Designing a minibinder against a bacterial HIT domain protein

How does a small protein grip a surface that is largely at home in water? The site on this target, a bacterial HIT domain-containing protein, mixes acidic and other polar side chains with a few aromatic rings. Polar groups must shed water to meet a partner, and the new contacts have to repay that cost.

Target sequence: MTFQLHPRLQQDCIVLGNLPLCQVLMIKEDIGPWLILVPRIADLKEIHHMTDEQQVQFIKESSAVAQLLEDNFTPDKINIGALGNLVPQLHIHHIARFTTDCAWPGPVWGNTNGVIREQSDLLYLIEKLREKLSTLLGFKQ

The binder has 79 residues and faces the site with two helices.

Starting binder sequence: GLSKEEKQEIIAALYAEILKLNKLSDSLNELLKKILKAMKESGKATEEDEELVRATFGQMQVGIKKERAGKYKIIKALS

Here is the predicted structure of the unmutated complex.
Amino acid sequence: MTFQLHPRLQQDCIVLGNLPLCQVLMIKEDIGPWLILVPRIADLKEIHHMTDEQQVQFIKESSAVAQLLEDNFTPDKINIGALGNLVPQLHIHHIARFTTDCAWPGPVWGNTNGVIREQSDLLYLIEKLREKLSTLLGFKQ
Amino acid sequence: GLSKEEKQEIIAALYAEILKLNKLSDSLNELLKKILKAMKESGKATEEDEELVRATFGQMQVGIKKERAGKYKIIKALS
Repeated sequence: MTFQLHPRLQQDCIVLGNLPLCQVLMIKEDIGPWLILVPRIADLKEIHHMTDEQQVQFIKESSAVAQLLEDNFTPDKINIGALGNLVPQLHIHHIARFTTDCAWPGPVWGNTNGVIREQSDLLYLIEKLREKLSTLLGFKQ
Repeated sequence: GLSKEEKQEIIAALYAEILKLNKLSDSLNELLKKILKAMKESGKATEEDEELVRATFGQMQVGIKKERAGKYKIIKALS
């Protein structure tokens, strides 16, 4: 089967571009920046269903994105998780966390107010993130 | 009321201010990074000192987001 992004992710996120393995998304909620990596493998639901080589590639891309968030936003912490029961397609959250964010110190799951990021801030983040992502090996917009 | 030309001049100025705010946000992140590095290298900063610096810069970023939002709302109202 051909890889296709789940409709819920298409609706709730902005596609920033593609790394060699993962599609990179940004969540529209006003917390983070909150990025999602989706390995472009058809019918993939779990990390351990990937081959060893794919898992290594995923971790390299995950680490590069985490480093990008650290370098450009100086967060207090980065949270990484694959928690998502309603969308079975594997998608791994990478979230820059700040002591000032609405969910701190808890996880974002179940602890956000669902507020959508203001349009001017959204445009700023999209432009900045695409610029920084384009410095990563193999990134294409 | 305002003429179409006057509206367009105001909109252009507001977008220019938003671009300046974007650059300021980037500069504050770079400055925070430098300050945190200097504090770590000094060996004198406590964990509480670092937390205060991060929170202070975080509030500056919140302020910038609010300023961008206000200017953008005016743009949409004039558009």

Each round mutates the parent sequence, meaning the best design so far. All structures and effects here come from comparing computer predictions of the interface, with nothing measured in a lab.

Round 1. Problem: Binder Lys65, on helix 2, forms salt bridges with target Asp30 and Asp121 but sits near the target's positive Arg117. What does K65Y do? Solution: Predicted affinity decreases sharply, and the binder can no longer be placed reliably. Tyrosine removes the repulsion, but losing the salt bridges probably costs more. The starting design remains the parent sequence.

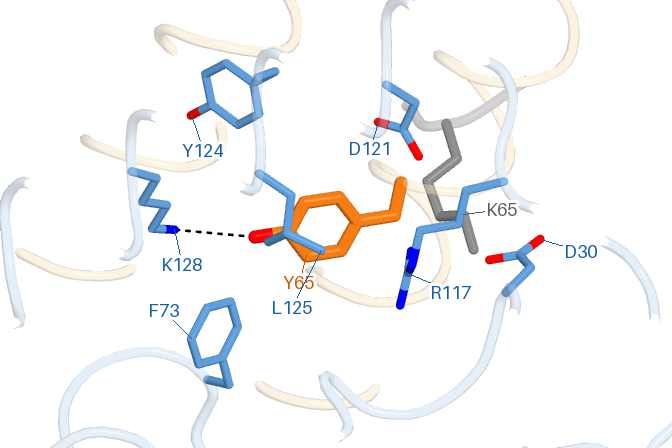
K65Y among target residues including Asp30, Arg117 and Asp121, with the old side chain gray, the new one orange and the target's residues blue. Dashes in these pictures mark polar contacts in a single prediction; a bond that most other predictions lack is treated as absent in the text.

Round 2. Problem: Binder Arg68, on helix 2, pairs with target Asp121 and rests against target Tyr124. How does the neutral replacement R68Q fare? Solution: Predicted affinity increases, and R68Q is kept. Gln68 only grazes Asp121, but helix 1 makes new contacts: Tyr15 with target Ser120, Leu19 with Tyr124, and Asn22 through a hydrogen bond to Asp121. Binder Ser25, Asn29 and Arg54 lose hydrogen bonds. Removing arginine's broad tip may let the helices settle better overall.

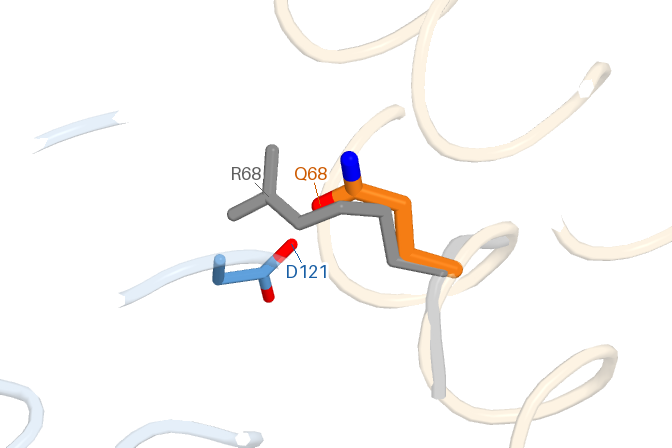
R68Q beside target Asp121, with the old binder laid onto the new pose.

Round 3. Problem: Binder Arg54, on helix 2, hydrogen-bonds to the backbone of target Pro75 and forms a salt bridge with neighboring Asp76. What follows from R54L? Solution: The mutation is predicted to be very harmful and is dropped. No dependable complex emerges, probably because leucine offers this loop neither a charge nor a side-chain hydrogen bond.

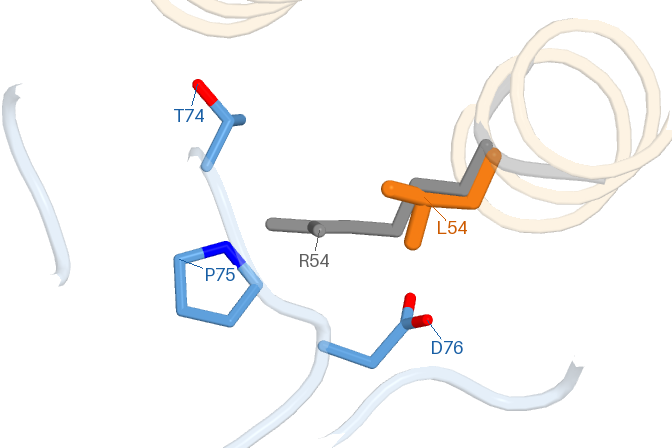
R54L laid onto the earlier design's pose, near target Thr74, Pro75 and Asp76.

Round 4. Problem: On binder helix 1, Tyr15 lies against target Ser120, while Glu30 brushes target Asp71 and Asn72. What happens with Y15L and E30R together? Solution: There is a large decrease in predicted affinity, and neither is kept. The binder's position becomes uncertain. Losing the ring against Ser120 could matter, but the effects of the two mutations cannot be separated.

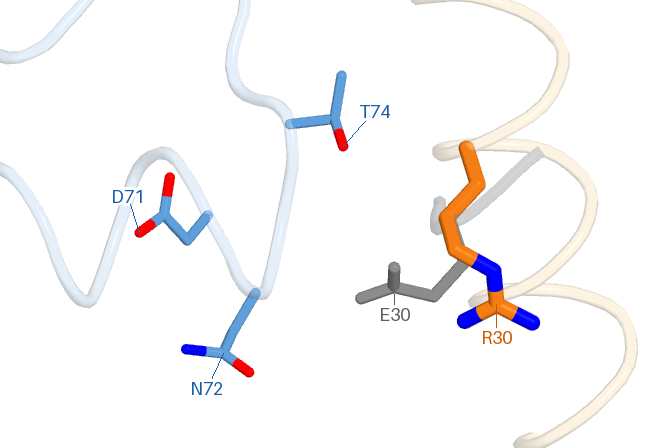
E30R with target Asp71, Asn72 and Thr74.

Round 5. Problem: In the current parent sequence, Lys65 pairs with target Asp30 and remains close to target Arg117. What is the effect of K65I? Solution: Predicted affinity decreases steeply, with no trustworthy binding arrangement, so lysine stays. Isoleucine is short, branched and uncharged, and it presumably leaves Asp30 without a partner.

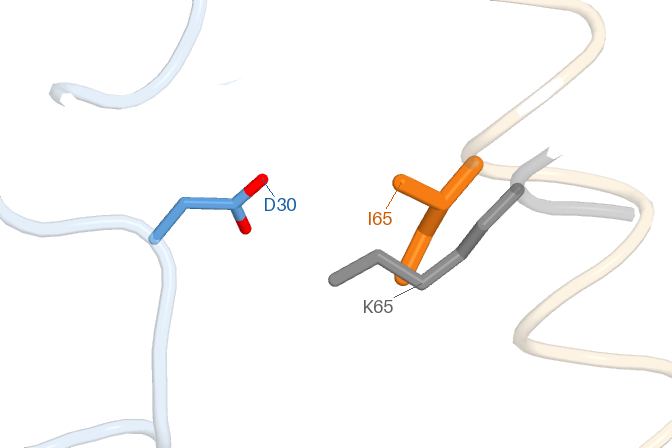
K65I next to target Asp30.

Round 6. Problem: Binder Lys33, on helix 1, leans on target Asp71 and donates a hydrogen bond to its backbone. How does K33L compare? Solution: It is predicted to be strongly harmful and is set aside. The modelled binder finds no clear seat. Leucine keeps a hydrocarbon surface but lacks the amine, which suggests that the polar tip of lysine matters here.

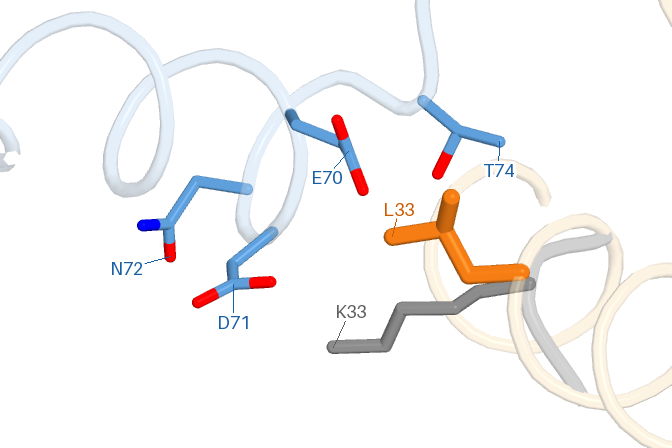
K33L overlaid on the earlier design's pose, with target Glu70, Asp71, Asn72 and Thr74.

Round 7. Problem: Binder Leu32, also on helix 1, presses against target Thr74, which carries both a methyl and a hydroxyl group. What comes of L32S? Solution: Predicted affinity decreases, and leucine is retained. Ser32 hydrogen-bonds to Thr74, but the leucine packing is gone, as is the salt bridge from binder Arg54 to target Asp76. A bond that water could equally supply is probably poor compensation.

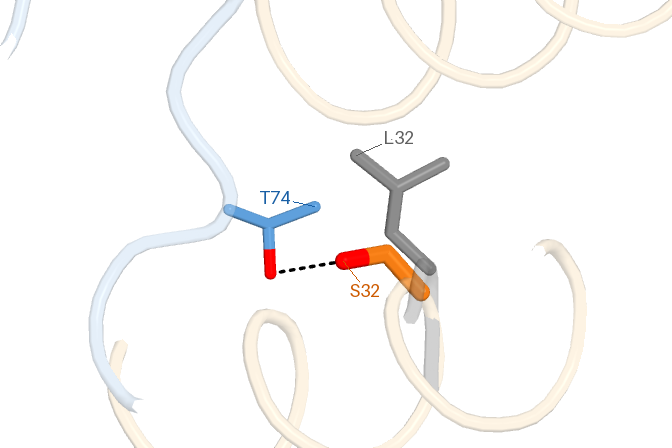
L32S beside target Thr74.

Round 8. Problem: On binder helix 2, Gly70 has no lasting contact with the target, and Lys76 forms a salt bridge with target Glu118. What do G70A and K76R do together? Solution: The pair is predicted to be helpful, and both enter the parent sequence. Ala70 still makes no steady contact, while Arg76 keeps the bridge. Alanine may stabilize the helix, or arginine may engage the carboxylate better, but neither mutation is tested alone.

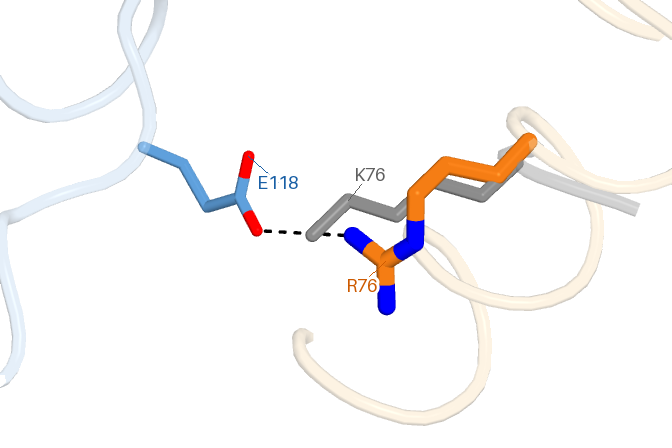
K76R with target Glu118.

Round 9. Problem: Binder Lys23, on helix 1, touches target Tyr124. Binder Tyr72, on helix 2, lies against target Glu118 and Asp121 and hydrogen-bonds to Ser120 and Asp121. What is the result of K23M with Y72S? Solution: Predicted affinity decreases greatly, and both are discarded. The complex is poorly defined. Serine is probably too small to replace the tyrosine's contacts, although K23M may share the blame.

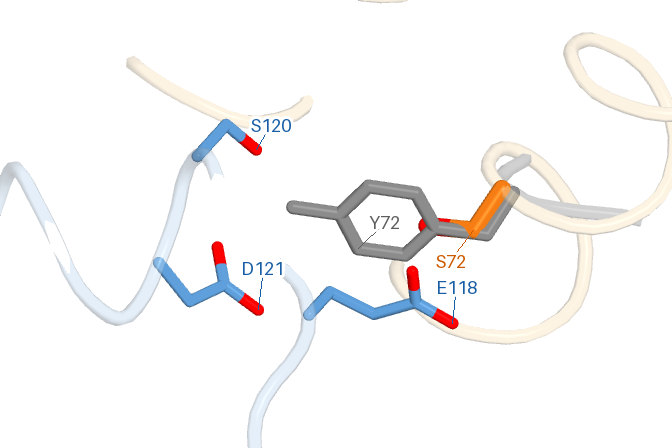
Y72S placed on the earlier design's pose, near target Glu118, Ser120 and Asp121.

Round 10. Problem: Binder Asn29, on helix 1, sits against target Phe73, and its backbone hydrogen-bonds to target Thr74. Binder Tyr72 meets target Glu118, Ser120 and Asp121. How do N29D and Y72R fare together? Solution: The combination is predicted to be very harmful and is not carried forward. No convincing placement remains. Asp29 would bring negative charge to an acidic region, and Arg72 would give up the aromatic ring, so either could be responsible.

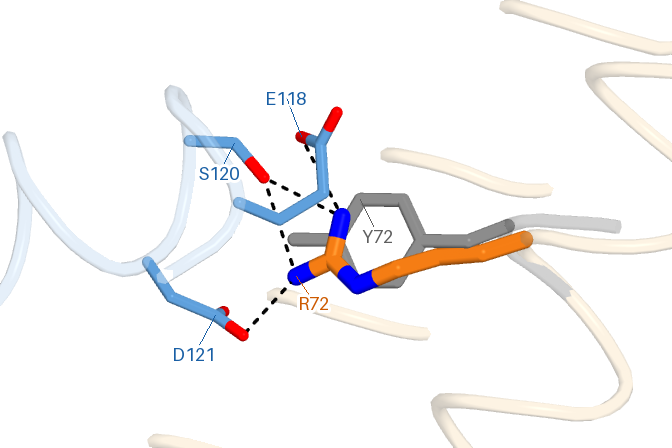
Y72R with target Glu118, Ser120 and Asp121.

Round 11. Problem: N29G removes the binder side chain that rests on target Phe73. How does the design respond? Solution: Predicted affinity decreases markedly, so Asn29 stays. Gly29 scarcely reaches target Thr74, the Phe73 contact and backbone hydrogen bond disappear, and binder Lys33 stops packing against target Asp71. Glycine probably leaves a gap and may also loosen the helix.

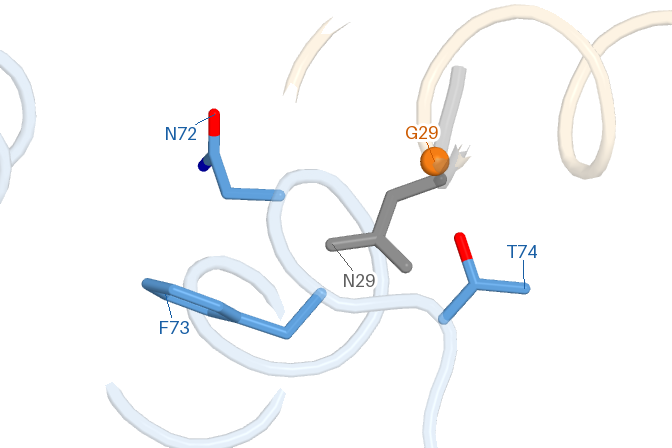
N29G near target Asn72, Phe73 and Thr74.

Round 12. Problem: Binder Leu32 contacts target Thr74, not far from the target's acidic Asp76. What does L32R bring? Solution: A large decrease in predicted affinity rules it out. Arg32 still lies against Thr74, hydrogen-bonds to its backbone and forms a salt bridge with Asp76, so the contacts do not explain the result. Stripping water from a charged group may cost more here than those bonds return.

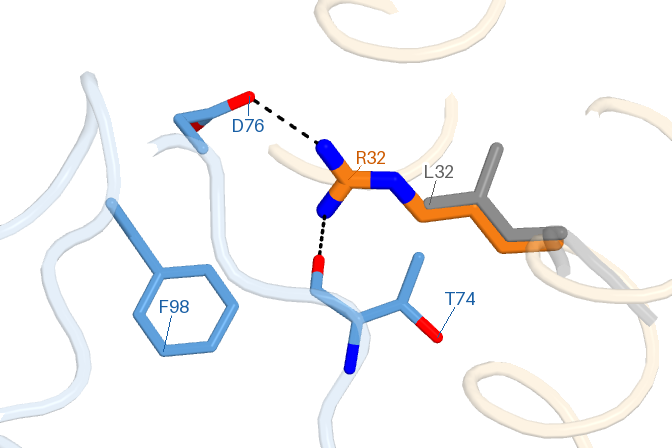
L32R with target Thr74, Asp76 and Phe98.

Round 13. Problem: Binder Asp26, on helix 1, nestles against target Tyr124 and Lys128, with a hydrogen bond to the first and a salt bridge to the second. What does D26N change? Solution: It is predicted to be severely harmful, and aspartate is kept. The binding mode becomes unclear. Because asparagine has nearly the same shape, the missing negative charge is the likely cause.

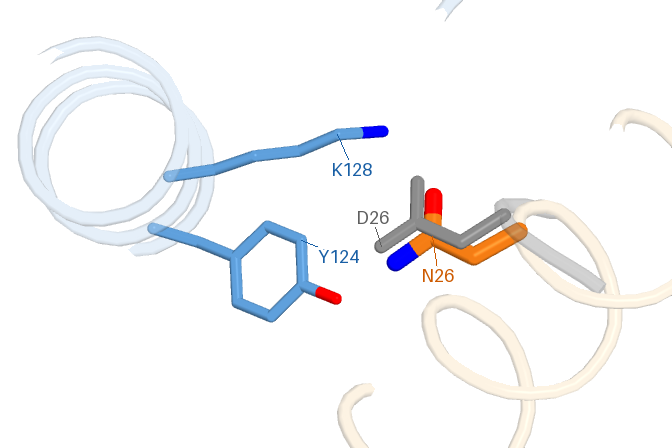
D26N superimposed on the earlier design's pose, beside target Tyr124 and Lys128.

Round 14. Problem: Binder Lys65 reaches target Asp30 with a long, flexible chain. How does K65M, with its similar outline, compare? Solution: Predicted affinity decreases heavily, no reliable complex forms, and the parent sequence stands. Aromatic, branched and flexible neutral residues have now all fared badly here, which points to the charge pair with Asp30.

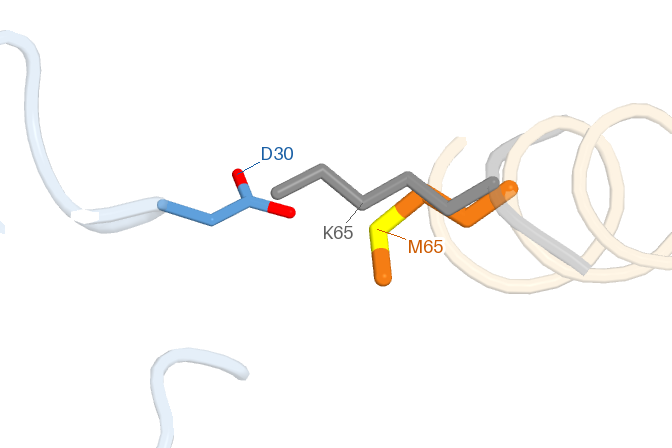
K65M laid onto the earlier design's pose, next to target Asp30.

Round 15. Problem: Binder Gln68 makes only glancing contact with target Asp121. What happens with Q68K? Solution: Predicted affinity increases, and Lys68 joins the parent sequence. It lies against Asp121 and forms a salt bridge with it. Binder Tyr72 trades its hydrogen bond to target Ser120 for packing and gains a bond to the Asp121 backbone, while binder Lys65 is no longer close to target Arg117. Lysine may supply the original arginine's charge in a slimmer form that fits better.

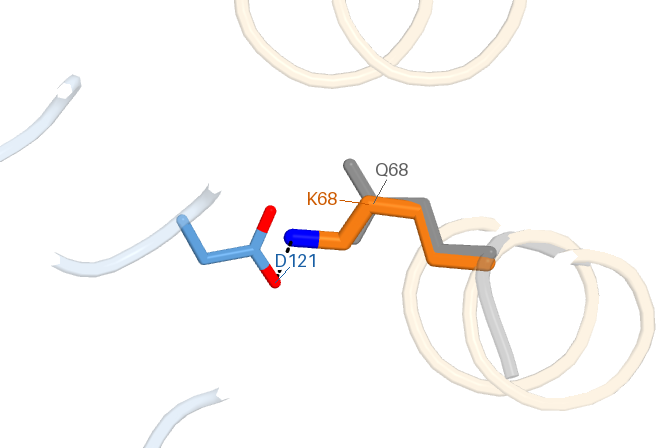
Q68K beside target Asp121.

Round 16. Problem: L32M puts a longer, unbranched nonpolar chain where binder Leu32 meets target Thr74. What is its effect? Solution: The mutation is predicted to be harmful and is left out. Met32 keeps the Thr74 contact. Binder Asn29 swaps its backbone hydrogen bond for new bonds to target Asn72 and Thr74, and binder Arg54 gains one to Thr74, but binder Lys33 loses its packing on target Asp71. These mixed changes give no clear cause, though leucine's shape may simply fit better.

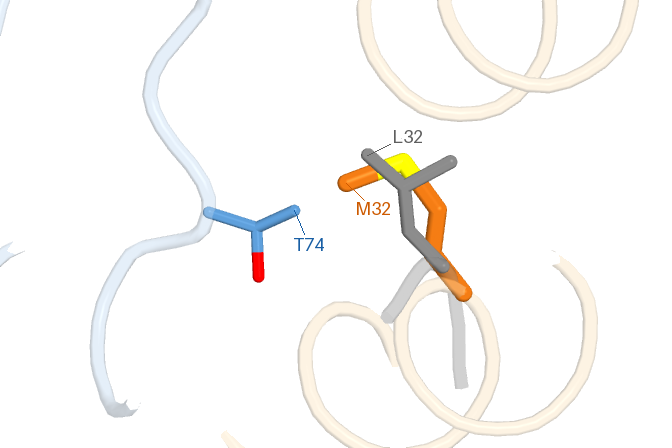
L32M with target Thr74.

Round 17. Problem: Binder Glu67, on helix 2, has no persistent contact with the target. What does E67M do? Solution: It is predicted to be harmless, with about the same modelled affinity, and the parent sequence is unchanged. Met67 makes no steady contact either, which probably explains why the swap matters so little.

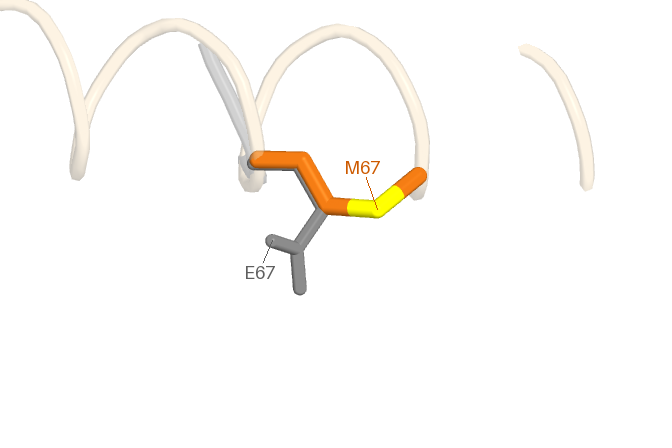
E67M, with no target residue close enough to be drawn.

The best design overall comes from round 15. It differs from the start by R68K, G70A and K76R, has a confidently modelled interface, and shows a large increase in predicted affinity.

Final binder sequence: GLSKEEKQEIIAALYAEILKLNKLSDSLNELLKKILKAMKESGKATEEDEELVRATFGQMQVGIKKEKAAKYKIIRALS

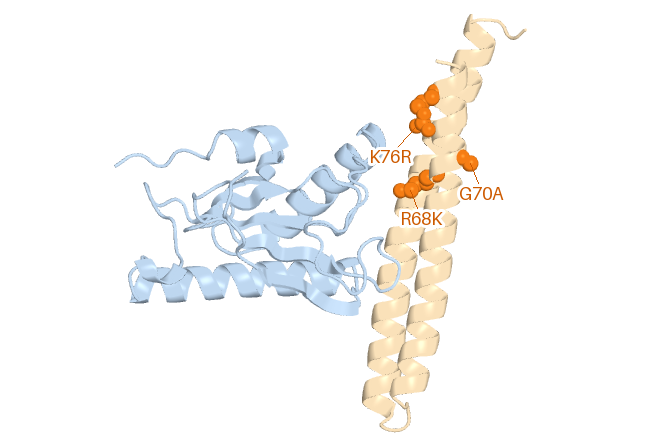
The final complex, with the target pale blue, the binder pale orange and the side chains that differ from the start as orange spheres.

What does this target want from a binder? The predictions favor well-placed opposite charges. On binder helix 2, Arg54, Lys65, Lys68 and Arg76 meet target Asp76, Asp30, Asp121 and Glu118, respectively. On helix 1, a negative Asp26 pairs with target Lys128, and the amine of Lys33 reaches the backbone of target Asp71. Shape appears to count as well: at binder position 68, glutamine is favored over arginine and, in a later background, lysine over glutamine.

Around these charges, the predictions favor close packing. Binder Leu19, Asn22, Lys23 and Asp26 gather around target Tyr124, while binder Asn29 and Leu32 cover target Phe73 and Thr74. Binder Tyr15 and Tyr72 seem worth keeping near target Ser120, although they are only ever replaced alongside another mutation. The benefit of binder Ala70 and Arg76 is likewise predicted only as a pair.

The predictions argue against neutral replacements at binder positions 26, 33, 54 and 65, glycine at 29, and serine, arginine or methionine at 32. Position 32 also carries a wider lesson: a mutation can add hydrogen bonds or a salt bridge and still lower predicted affinity.